Client: The target is an S24 family peptidase from Paraburkholderia, possibly a single domain of it: MTERYLSFPMPNNDMRPRIKAGEAVIYDTQGGAEPGDDVVIELVDGGFIVRELIARTDDGFRLKSYAPSAVGALPTARVAAVYPVVARARPAFMKEIEANQGVQS

The starting antibody Fv, each chain numbered sequentially: VH: EVQLVESGGGLVQPGGSLRLSCAASGFTISTAGIHWVRQAPGKGLEWVASILVRPGKTYYADSVKGRFTISADTSKNTAYLQMNSLRAEDTAVYYCARALENYSKEGVGMAYWGQGTLVTVSS VL: DIQMTQSPSSLSASVGDRVTITCRASQSIDDALAWYQQKPGKAPKLLIYSADELQSGVPSRFSGSRSGTDFTLTISSLQPEDFATYYCQQNYEAPFTFGQGTKVEIK

The predicted pose of the binder on its target:
């Protein structure tokens, strides 16, 4: 019952202007992420963050945010999965799609 | 509303087995992290196991590795804790919990908790 | 494994008092620290996540802060409903360890 493409509203401006707060982040749960992709990172505690994937390293990931502009490292032990972002969308569009499919809230 | 309901607790002898269930409603567990946390009578909270359902990742406390198995059945929207080779020290109230939804911060915490189910391991 | 050392183990306070509870992590955990309140016979309730973020529906008298590996929960003016046991938990990496708890009692 798992959908391949999932979305959530971007919770902050960390990736602005690439992805603005409130925009839908659409990600591929089955795709492989490549350096240069924006990614959704599923953390081991069940949380999610959005960054640009700069590189995979021997002991983790180099990741970039844009507001503020910063490159940081996230150790492998903290990461459960890395999913490529495939699209962003206006929240009004996603709301219409969800309503038309009978999916509530 | 998000709800979690544990069931399956009871009295069991040492060396026995028990399966706990965590029935979820108000969200789909296929995108969730589900955690089991236990509390022995009069004691503090102890994390037991976690499952991140989509990537299929499971994590266990050292005290339960090899004896307990966490799993999920997305068609029933339910997580399970299979407890084998039970010991007296496993006696506790077992809670299931879900991480705070999909937010931008690291260390999101367990925002939703069931009311717990008691497991007693005694001769 | 990351150890969480919580202090004090108990305290007595009066309504209106400012209450401070601390946790120290045995290594850096960035901001990956949550605070919970638990009343007898009830499940824990999330108060603070990410060290200083107030959970929805939690009164503003609760706050969290971090200095390095030292984390603090503060209740600015204790209310009757705040008499409970409080736990910290690190969510940085598995095993997701809790502090031993702090019982806040009526003086």
């Amino acid at each position: 019952m798992t959908e391949r493409y999932l979305s959530f509203p971007m919770p902050n401006n960390d990736m602005r202007p690439r992805i603005k707060a409130g925009e839908a982040v659409i990600y591929d749960t089955q795709g492989g992420a490549e350096p240069g992709d924006d990614v959704v990172i599923e953390l081991v505690d069940g949380g999610f963050i959005v960054r640009e994937l700069i590189a995979r390293t021997d002991d983790g990931f180099r990741l970039k945010s844009y507001a503020p502009s910063a490159v940081g490292a996230l150790p492998t032990a903290r990461v459960a999965a890395v999913y490529p972002v495939v699209a962003r969308a206006r929240p009004a569009f996603m709301k219409e799609i969800e309503a038309n499919q009978g999916v509530q809230s | 509303e998000v709800q979690l309901v544990e069931s399956g607790g009871g009295l069991v002898q040492p060396g026995g087995s028990l399966r706990l269930s965590c029935a979820a409603s108000g969200f789909t567990i296929s995108t969730a992290g589900i955690h089991w946390v236990r509390q022995a009578p009069g004691k503090g909270l102890e994390w037991v196991a976690s499952i991140l359902v989509r990537p299929g990742k499971t994590y266990y406390a050292d005290s339960v590795k090899g004896r307990f198995t966490i799993s999920a059945d997305t068609s029933k929207n339910t997580a399970y804790l299979q407890m084998n080779s039970l010991r007296a020290e496993d006696t506790a109230v077992y809670y299931c919990a879900r991480a705070l939804e999909n937010y931008s911060k690291e260390g999101v915490g367990m925002a939703y908790w069931g009311q717990g189910t008691l497991v007693t391991v005694s001769s | 494994d990351i150890q969480m050392t919580q202090s004090p183990s108990s305290l007595s306070a009066s309504v209106g008092d400012r209450v401070t509870i601390t946790c120290r992590a045995s290594q850096s955990i960035d901001d990956a620290l949550a605070w919970y309140q638990q009343k007898p016979g009830k499940a824990p309730k999330l108060l603070i996540y990410s060290a200083d973020e107030l959970q929805s529906g939690v009164p503003s008298r609760f706050s969290g802060s971090r200095s390095g590996t030292d984390f603090t929960l503060t209740i600015s003016s204790l209310q009757p409903e705040d008499f409970a046991t409080y736990y910290c938990q690190q969510n940085y990496e598995a095993p997701f360890t809790f502090g031993q708890g702090t019982k806040v009692e009526i003086k």

Consultant: All structures and effects discussed here come from a prediction model, and real binding may differ.

Client: What does heavy S104D do? Ser104, in CDR-H3, lies against target Pro11 and hydrogen-bonds to Asn12.

Consultant: It is predicted to boost binding and becomes the baseline. Aspartate keeps both contacts and may accept the hydrogen bond better, but it also sits near the like charge of target Asp14, so the gain is not clearly explained.

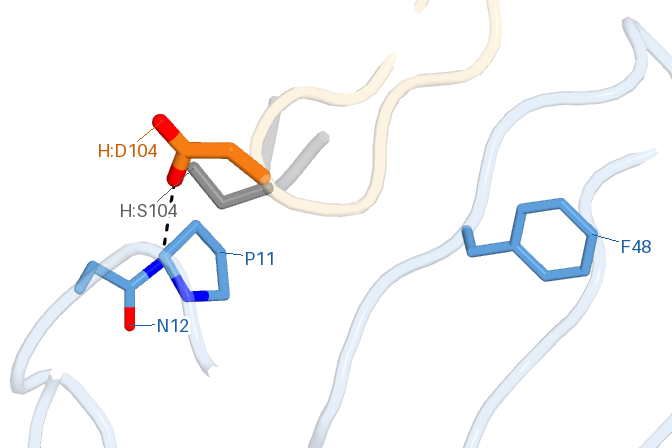
Heavy S104D beside target Pro11, Asn12 and Phe48, with the old side chain gray, the new one orange and target residues blue. Here and below, any dashes link polar atoms that lie close in one sampled model; only those that persist from model to model count as bonds in the text.

Client: And heavy P55W+N102D? Pro55 in CDR-H2 touches target Glu42, while Asn102 in CDR-H3 shares a backbone hydrogen bond with target Phe48.

Consultant: The pair is far inferior by the score. The model cannot place this variant reliably, so no contacts reveal whether the bulk, the added charge or both are responsible.

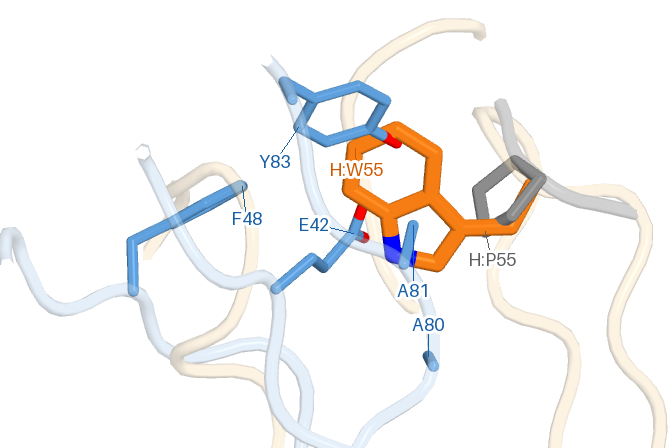
Heavy P55W, overlaid on the earlier design's pose, near target Glu42, Ala80 and Ala81.

Client: Next is heavy L52F+D104H. Leu52 in CDR-H2 rests against target Glu42 and Val44, and Asp104 meets target Pro11 and Asn12.

Consultant: The modelled interaction gets much weaker. Phe52 trades Glu42 for target Ala80, and His104 loses the Asn12 bond. CDR-H3 also loses backbone bonds to target Phe48 and Asp45, suggesting a displaced loop, though either substitution could cause that.

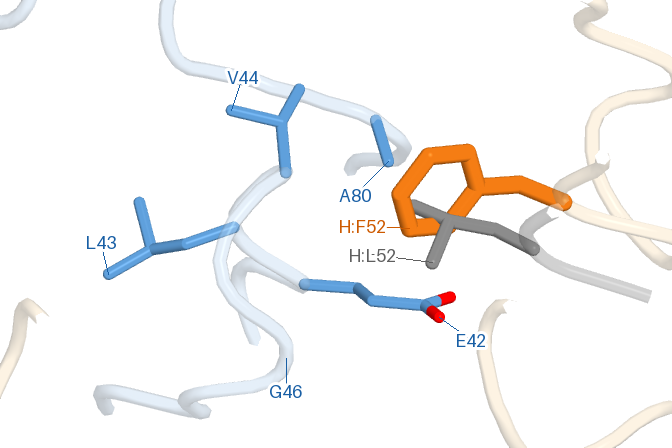
Heavy L52F with target Glu42, Val44 and Ala80.

Client: What about heavy T31S+N102S? Thr31 in CDR-H1 only grazes target Leu6 and Phe48, and Asn102 has its backbone bond to Phe48.

Consultant: This step is superior by the score, and both serines carry forward. Ser31 has no lasting target contact, while Ser102 keeps the backbone bond. Smaller side chains may ease the fit, but the contacts neither explain the gain nor single out either substitution.

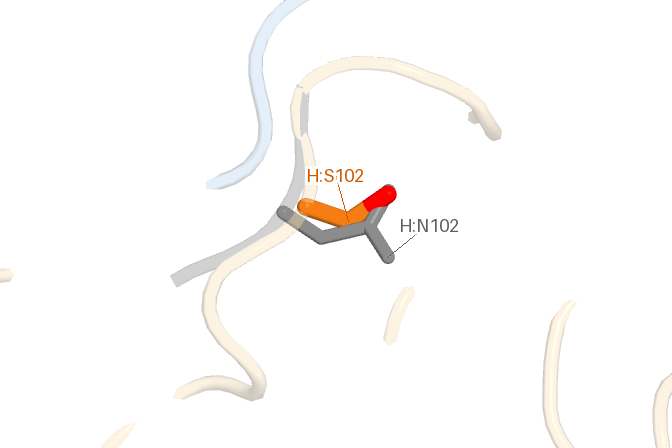
Heavy N102S, with no target residue near enough to be drawn.

Client: How does light N91S fare? Asn91 in CDR-L3 sits against target Asp45.

Consultant: Predicted binding is essentially unchanged, so the baseline stays. Serine adds a hydrogen bond to Asp45, but light Phe96 loses contact with that residue, and the two effects may cancel.

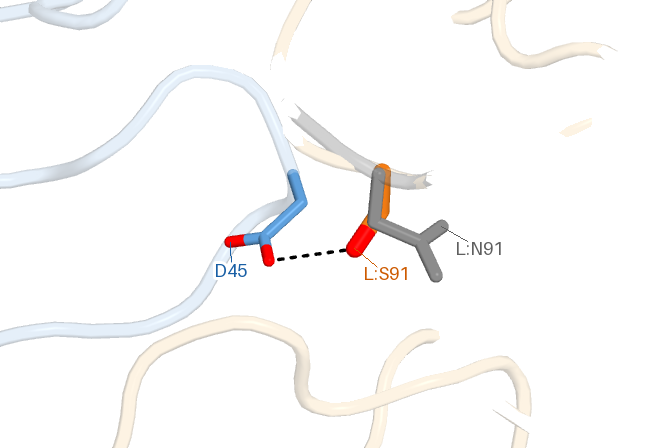
Light N91S beside target Asp45.

Client: Then heavy P55A+E101I? Pro55 touches target Glu42, and Glu101 in CDR-H3 has no consistent target contact.

Consultant: The modelled interaction gets stronger, making this the baseline. Ala55 and heavy Lys57 now lie against target Ala80. Ile101 stays clear of the target, but heavy Tyr103 gains packing and a hydrogen bond with target Tyr27. Both loops may settle better, although the credit cannot be divided between the substitutions.

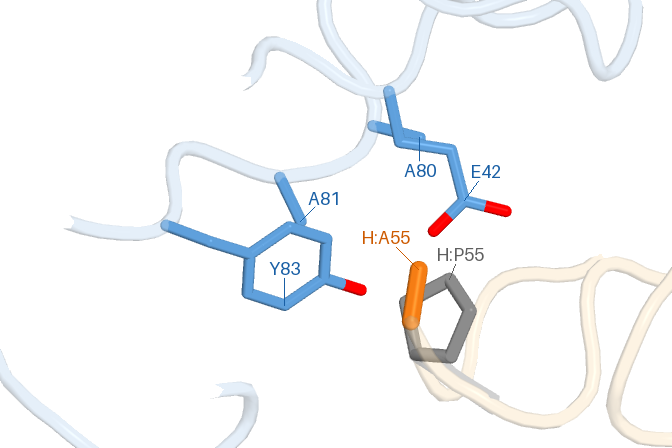
Heavy P55A near target Glu42, Ala80 and Ala81.

Client: What happens with heavy E106D + light F96W? Glu106 in CDR-H3 contacts target Leu43 and forms a salt bridge with Arg78. Phe96 in CDR-L3 covers target Val44 and Asp45.

Consultant: Together they are predicted to diminish binding sharply. Asp106 keeps the salt bridge but no longer reaches Leu43, Trp96 retains only Val44, and heavy Tyr103 loses its bond to target Tyr27. The shorter acid, the larger ring or both may disturb the fit.

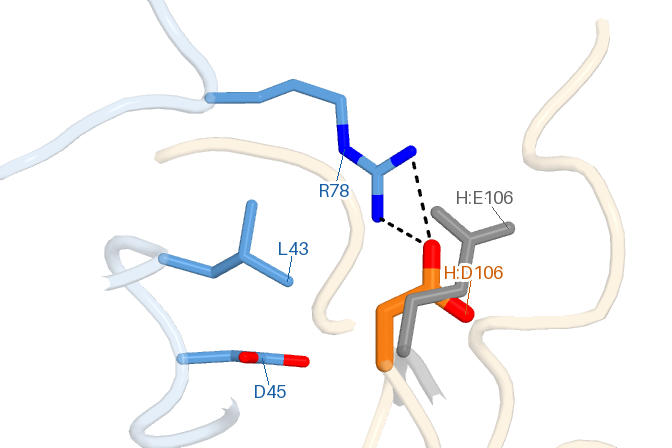
Heavy E106D with target Leu43, Asp45 and Arg78.

Client: And light D30E? Asp30 in CDR-L1 also forms a salt bridge with target Arg78.

Consultant: It is level with the baseline by the score and is not kept. Glutamate makes the same bridge, so either acid length seems to serve here.

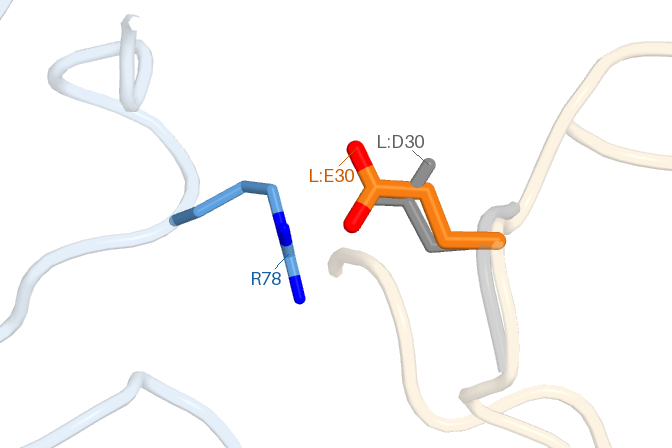
Light D30E beside target Arg78.

Client: Consider heavy L52K+E106Y. Leu52 touches target Glu42 and Val44, and Glu106 touches target Leu43 and Arg78.

Consultant: That combination is inferior by the score. Lys52 gains a salt bridge with Glu42 but leaves Val44, while Tyr106 keeps Leu43 without the Arg78 bridge. Heavy Tyr103 also loses target Pro11 and its Tyr27 bond. The new charge pair apparently cannot repay these losses.

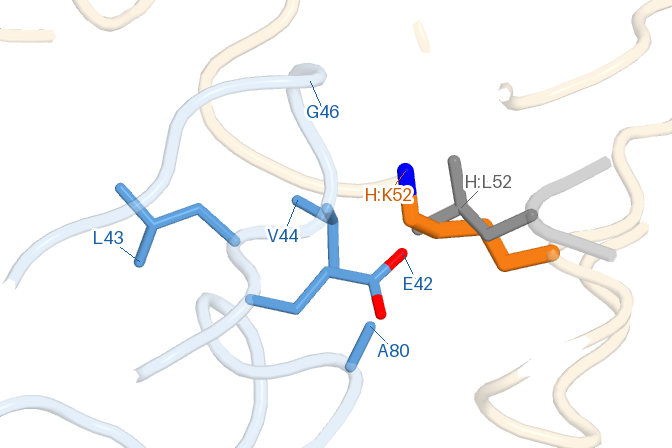
Heavy L52K with target Glu42, Val44 and Ala80.

Client: What of heavy Y103L+E106M? Tyr103 in CDR-H3 nestles among target Phe8, Pro11, Tyr27, Val40 and Phe48, hydrogen-bonding to Tyr27. Glu106 meets target Leu43 and Arg78.

Consultant: The modelled interaction gets weaker. Leu103 misses Tyr27 and Val40. Met106 touches Leu43, Arg78 and target Ile49 but cannot form a salt bridge. Hydrophobic contact alone seems a poor replacement for the polar bonds, though the two effects are not separated.

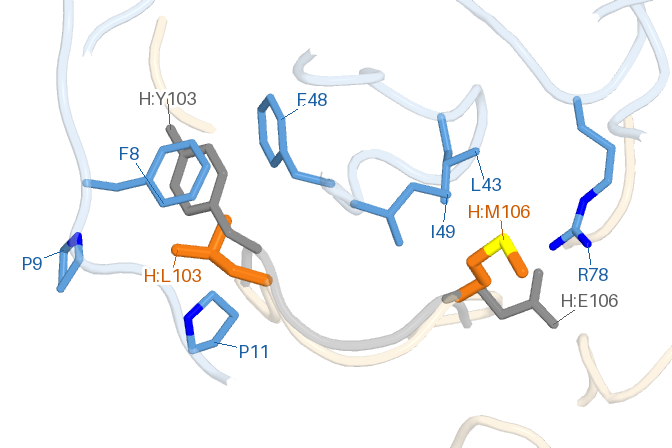
Heavy Y103L+E106M among target Phe8, Pro11, Leu43, Phe48, Ile49 and Arg78.

Client: And heavy S102Y? Ser102 makes the backbone bond to target Phe48.

Consultant: A large drop in binding is predicted. Tyr102 merely brushes target Gly47 and Phe48. Heavy Asp104 and Lys105 take over the backbone pairing, and heavy Tyr103 leaves target Tyr27 and Val40. The ring probably pushes the loop out of register, which a new salt bridge from Asp104 to target Arg51 does not offset.

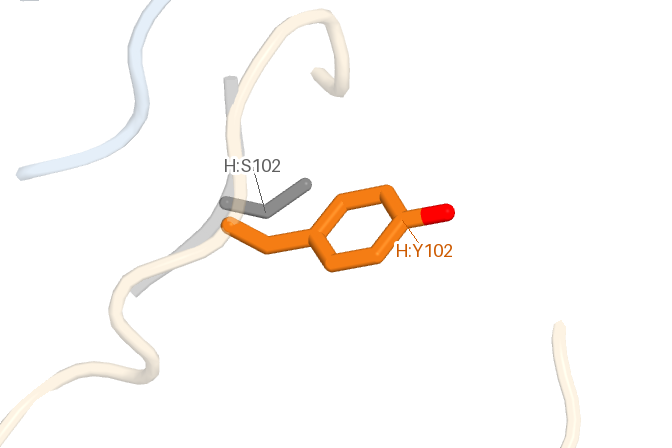
Heavy S102Y, with no target residue close enough to appear.

Client: Next comes heavy A99H + light Y92D. Ala99 in CDR-H3 touches target Gly46. Tyr92 in CDR-L3 lies along target Arg78 and hydrogen-bonds to it through its own backbone.

Consultant: By the score, this is far inferior. His99 adds contact with target Asp45, and Asp92 replaces the backbone bond with a salt bridge. Heavy Tyr103 loses its bond to target Tyr27. Crowding at heavy 99 or loss of the ring at light 92 could be the cause.

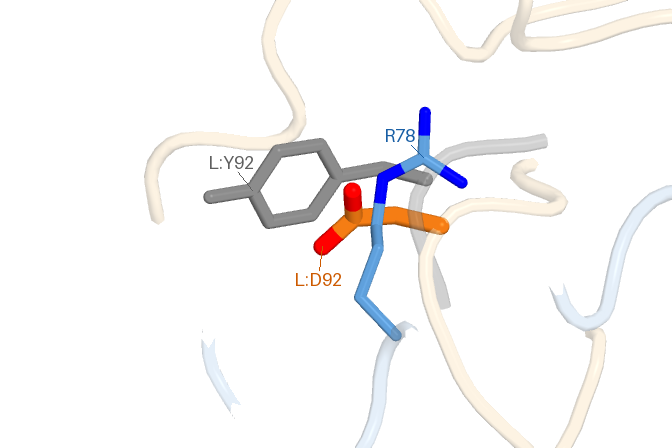
Light Y92D beside target Arg78.

Client: How about heavy Y103P + light D30E? Tyr103 fills the target's patch around Phe8, Tyr27 and Phe48, and Asp30 pairs with target Arg78.

Consultant: This step is predicted to diminish binding. Pro103 reaches only target Phe8 and Pro11, and the backbone bond to Phe48 shifts from heavy Ser102 to Asp104. Glu30 keeps its bridge and makes little difference alone, so the proline is the likely cause, removing the ring and constraining the loop.

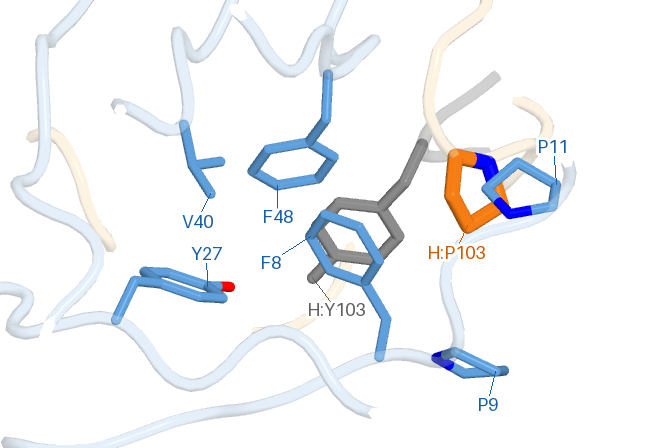
Heavy Y103P among target Phe8, Pro11, Tyr27, Val40 and Phe48.

Client: And heavy D104S+E106I? Asp104 contacts target Pro11 and Asn12, and Glu106 contacts target Leu43 and Arg78.

Consultant: The result is a weaker modelled interaction. Ser104 keeps Pro11 but swaps Asn12 for a backbone bond to target Phe48, and Ile106 retains only Leu43. Undoing the earlier gain at 104 and losing the Arg78 bridge may both contribute.

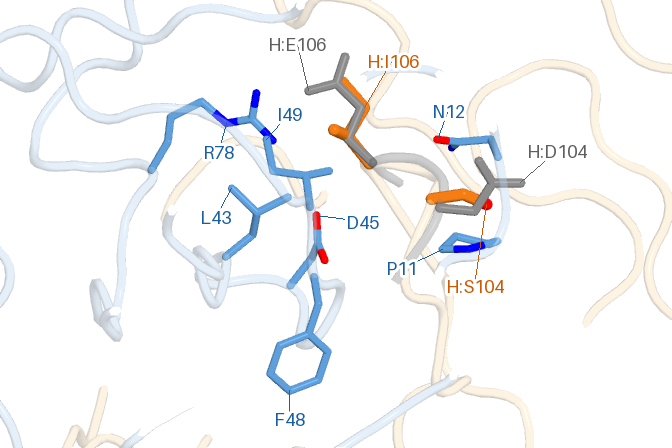
Heavy D104S+E106I with target Pro11, Asn12, Leu43, Phe48 and Arg78.

Client: What does heavy L52Y do by itself, given Leu52's contacts with target Glu42 and Val44?

Consultant: It is inferior by the score. Tyr52 hydrogen-bonds to the Val44 backbone and reaches target Ala80, but leaves Glu42. Heavy Ala99 loses target Gly46, and heavy Tyr103 loses target Pro11 and its Tyr27 bond. A larger residue here seems to shift CDR-H3, consistent with the phenylalanine and lysine variants.

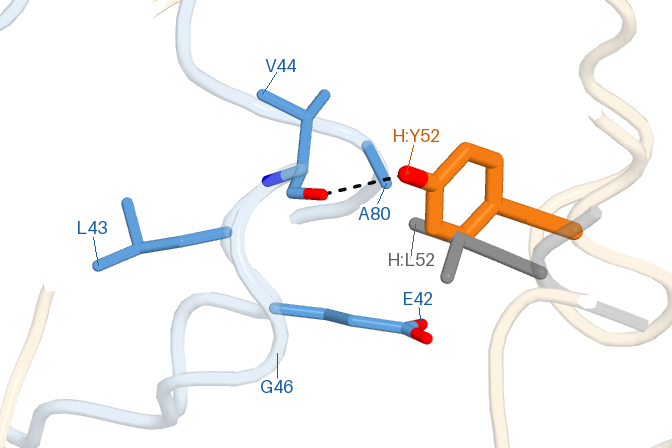
Heavy L52Y with target Glu42, Val44 and Ala80.

Client: Then heavy A55I + light Y92E? Ala55 touches target Ala80, and Tyr92 has its packing and backbone bond with target Arg78.

Consultant: The modelled interaction becomes far weaker. Ile55 still touches Ala80, Glu92 exchanges the backbone bond for a salt bridge, and heavy Tyr103 comes away from target Tyr27. Arg78 already has acidic partners, so another may add little, but bulk at heavy 55 could equally be responsible.

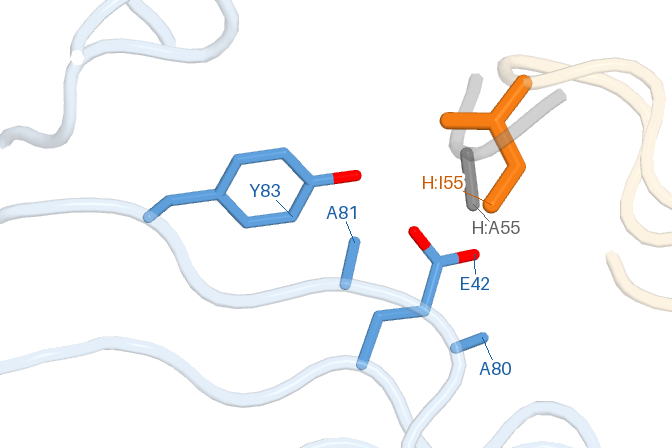
Heavy A55I near target Glu42, Ala80 and Ala81.

Client: And light F96V? Phe96 covers target Val44 and Asp45.

Consultant: Predicted binding holds about steady, and the baseline remains. Val96 makes no persistent target contact. Heavy Val108 loses its backbone bond to Asp45 but now lies against it, and light Tyr92 reaches target Pro75. These neighbours may compensate for the missing ring.

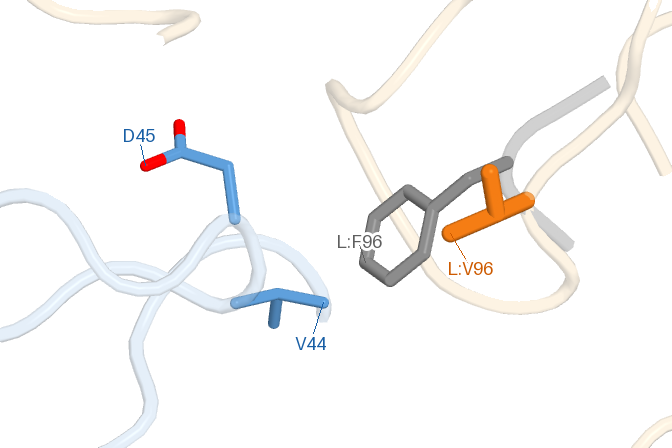
Light F96V near target Val44 and Asp45.

Client: What about heavy R54K+A99F? Arg54 in CDR-H2 lies against target Leu6 and Thr29, and Ala99 against target Gly46.

Consultant: They are predicted to diminish binding greatly, and no dependable bound structure emerges. Phenylalanine may be too large beside Gly46, but the lysine's part is unknown.

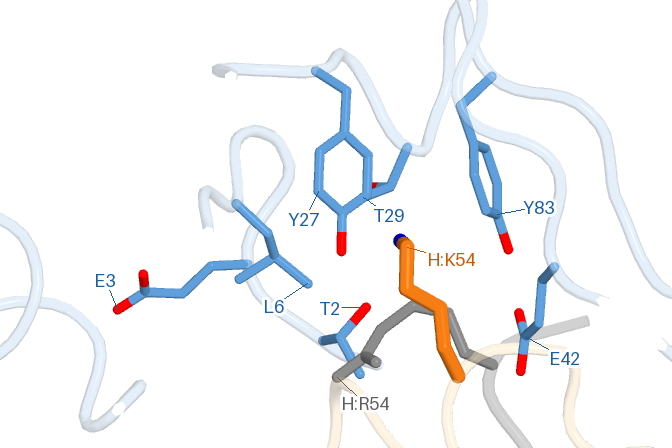
Heavy R54K near target Leu6, Tyr27, Thr29 and Glu42.

Client: Which design comes out best overall?

Consultant: The one carrying heavy T31S+P55A+E101I+N102S+S104D, with the light chain unchanged. It is far superior to the start by the score, and its interface is confidently predicted.

Its sequence is: VH: EVQLVESGGGLVQPGGSLRLSCAASGFTISSAGIHWVRQAPGKGLEWVASILVRAGKTYYADSVKGRFTISADTSKNTAYLQMNSLRAEDTAVYYCARALISYDKEGVGMAYWGQGTLVTVSS VL: DIQMTQSPSSLSASVGDRVTITCRASQSIDDALAWYQQKPGKAPKLLIYSADELQSGVPSRFSGSRSGTDFTLTISSLQPEDFATYYCQQNYEAPFTFGQGTKVEIK

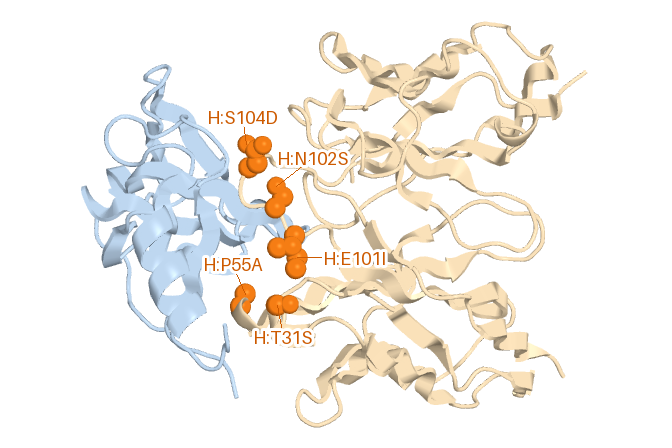
The final complex, with the target pale blue, the binder pale orange and side chains that differ from the start as orange spheres.

Client: So what does this target want from a binder?

Consultant: The predictions favor a CDR-H3 held in register along the target strand containing Phe48. That means a small serine at heavy 102 for backbone pairing, and tyrosine at heavy 103 to fill the hydrophobic patch and bond to target Tyr27, a bond many inferior variants lose. Aspartate is favored at heavy 104, beside target Asn12.

Around target Arg78, they favor glutamate at heavy 106, which also reaches target Leu43, either acid at light 30, and tyrosine at light 92. Heavy His35 and Val108 hydrogen-bond to target Asp45, and heavy Tyr59 and Lys57 hold target Val44 and Ala80, though none of these is varied. Leucine suits heavy 52 and alanine suits heavy 55 and 99, while light 91 tolerates serine and light 96 valine.

They argue against bulk at heavy 52 and 102. On evidence from paired substitutions only, they also disfavor large residues at heavy 55 and 99, replacing heavy Glu106, and acids at light 92. A new salt bridge or hydrogen bond seems worth little if it unseats CDR-H3.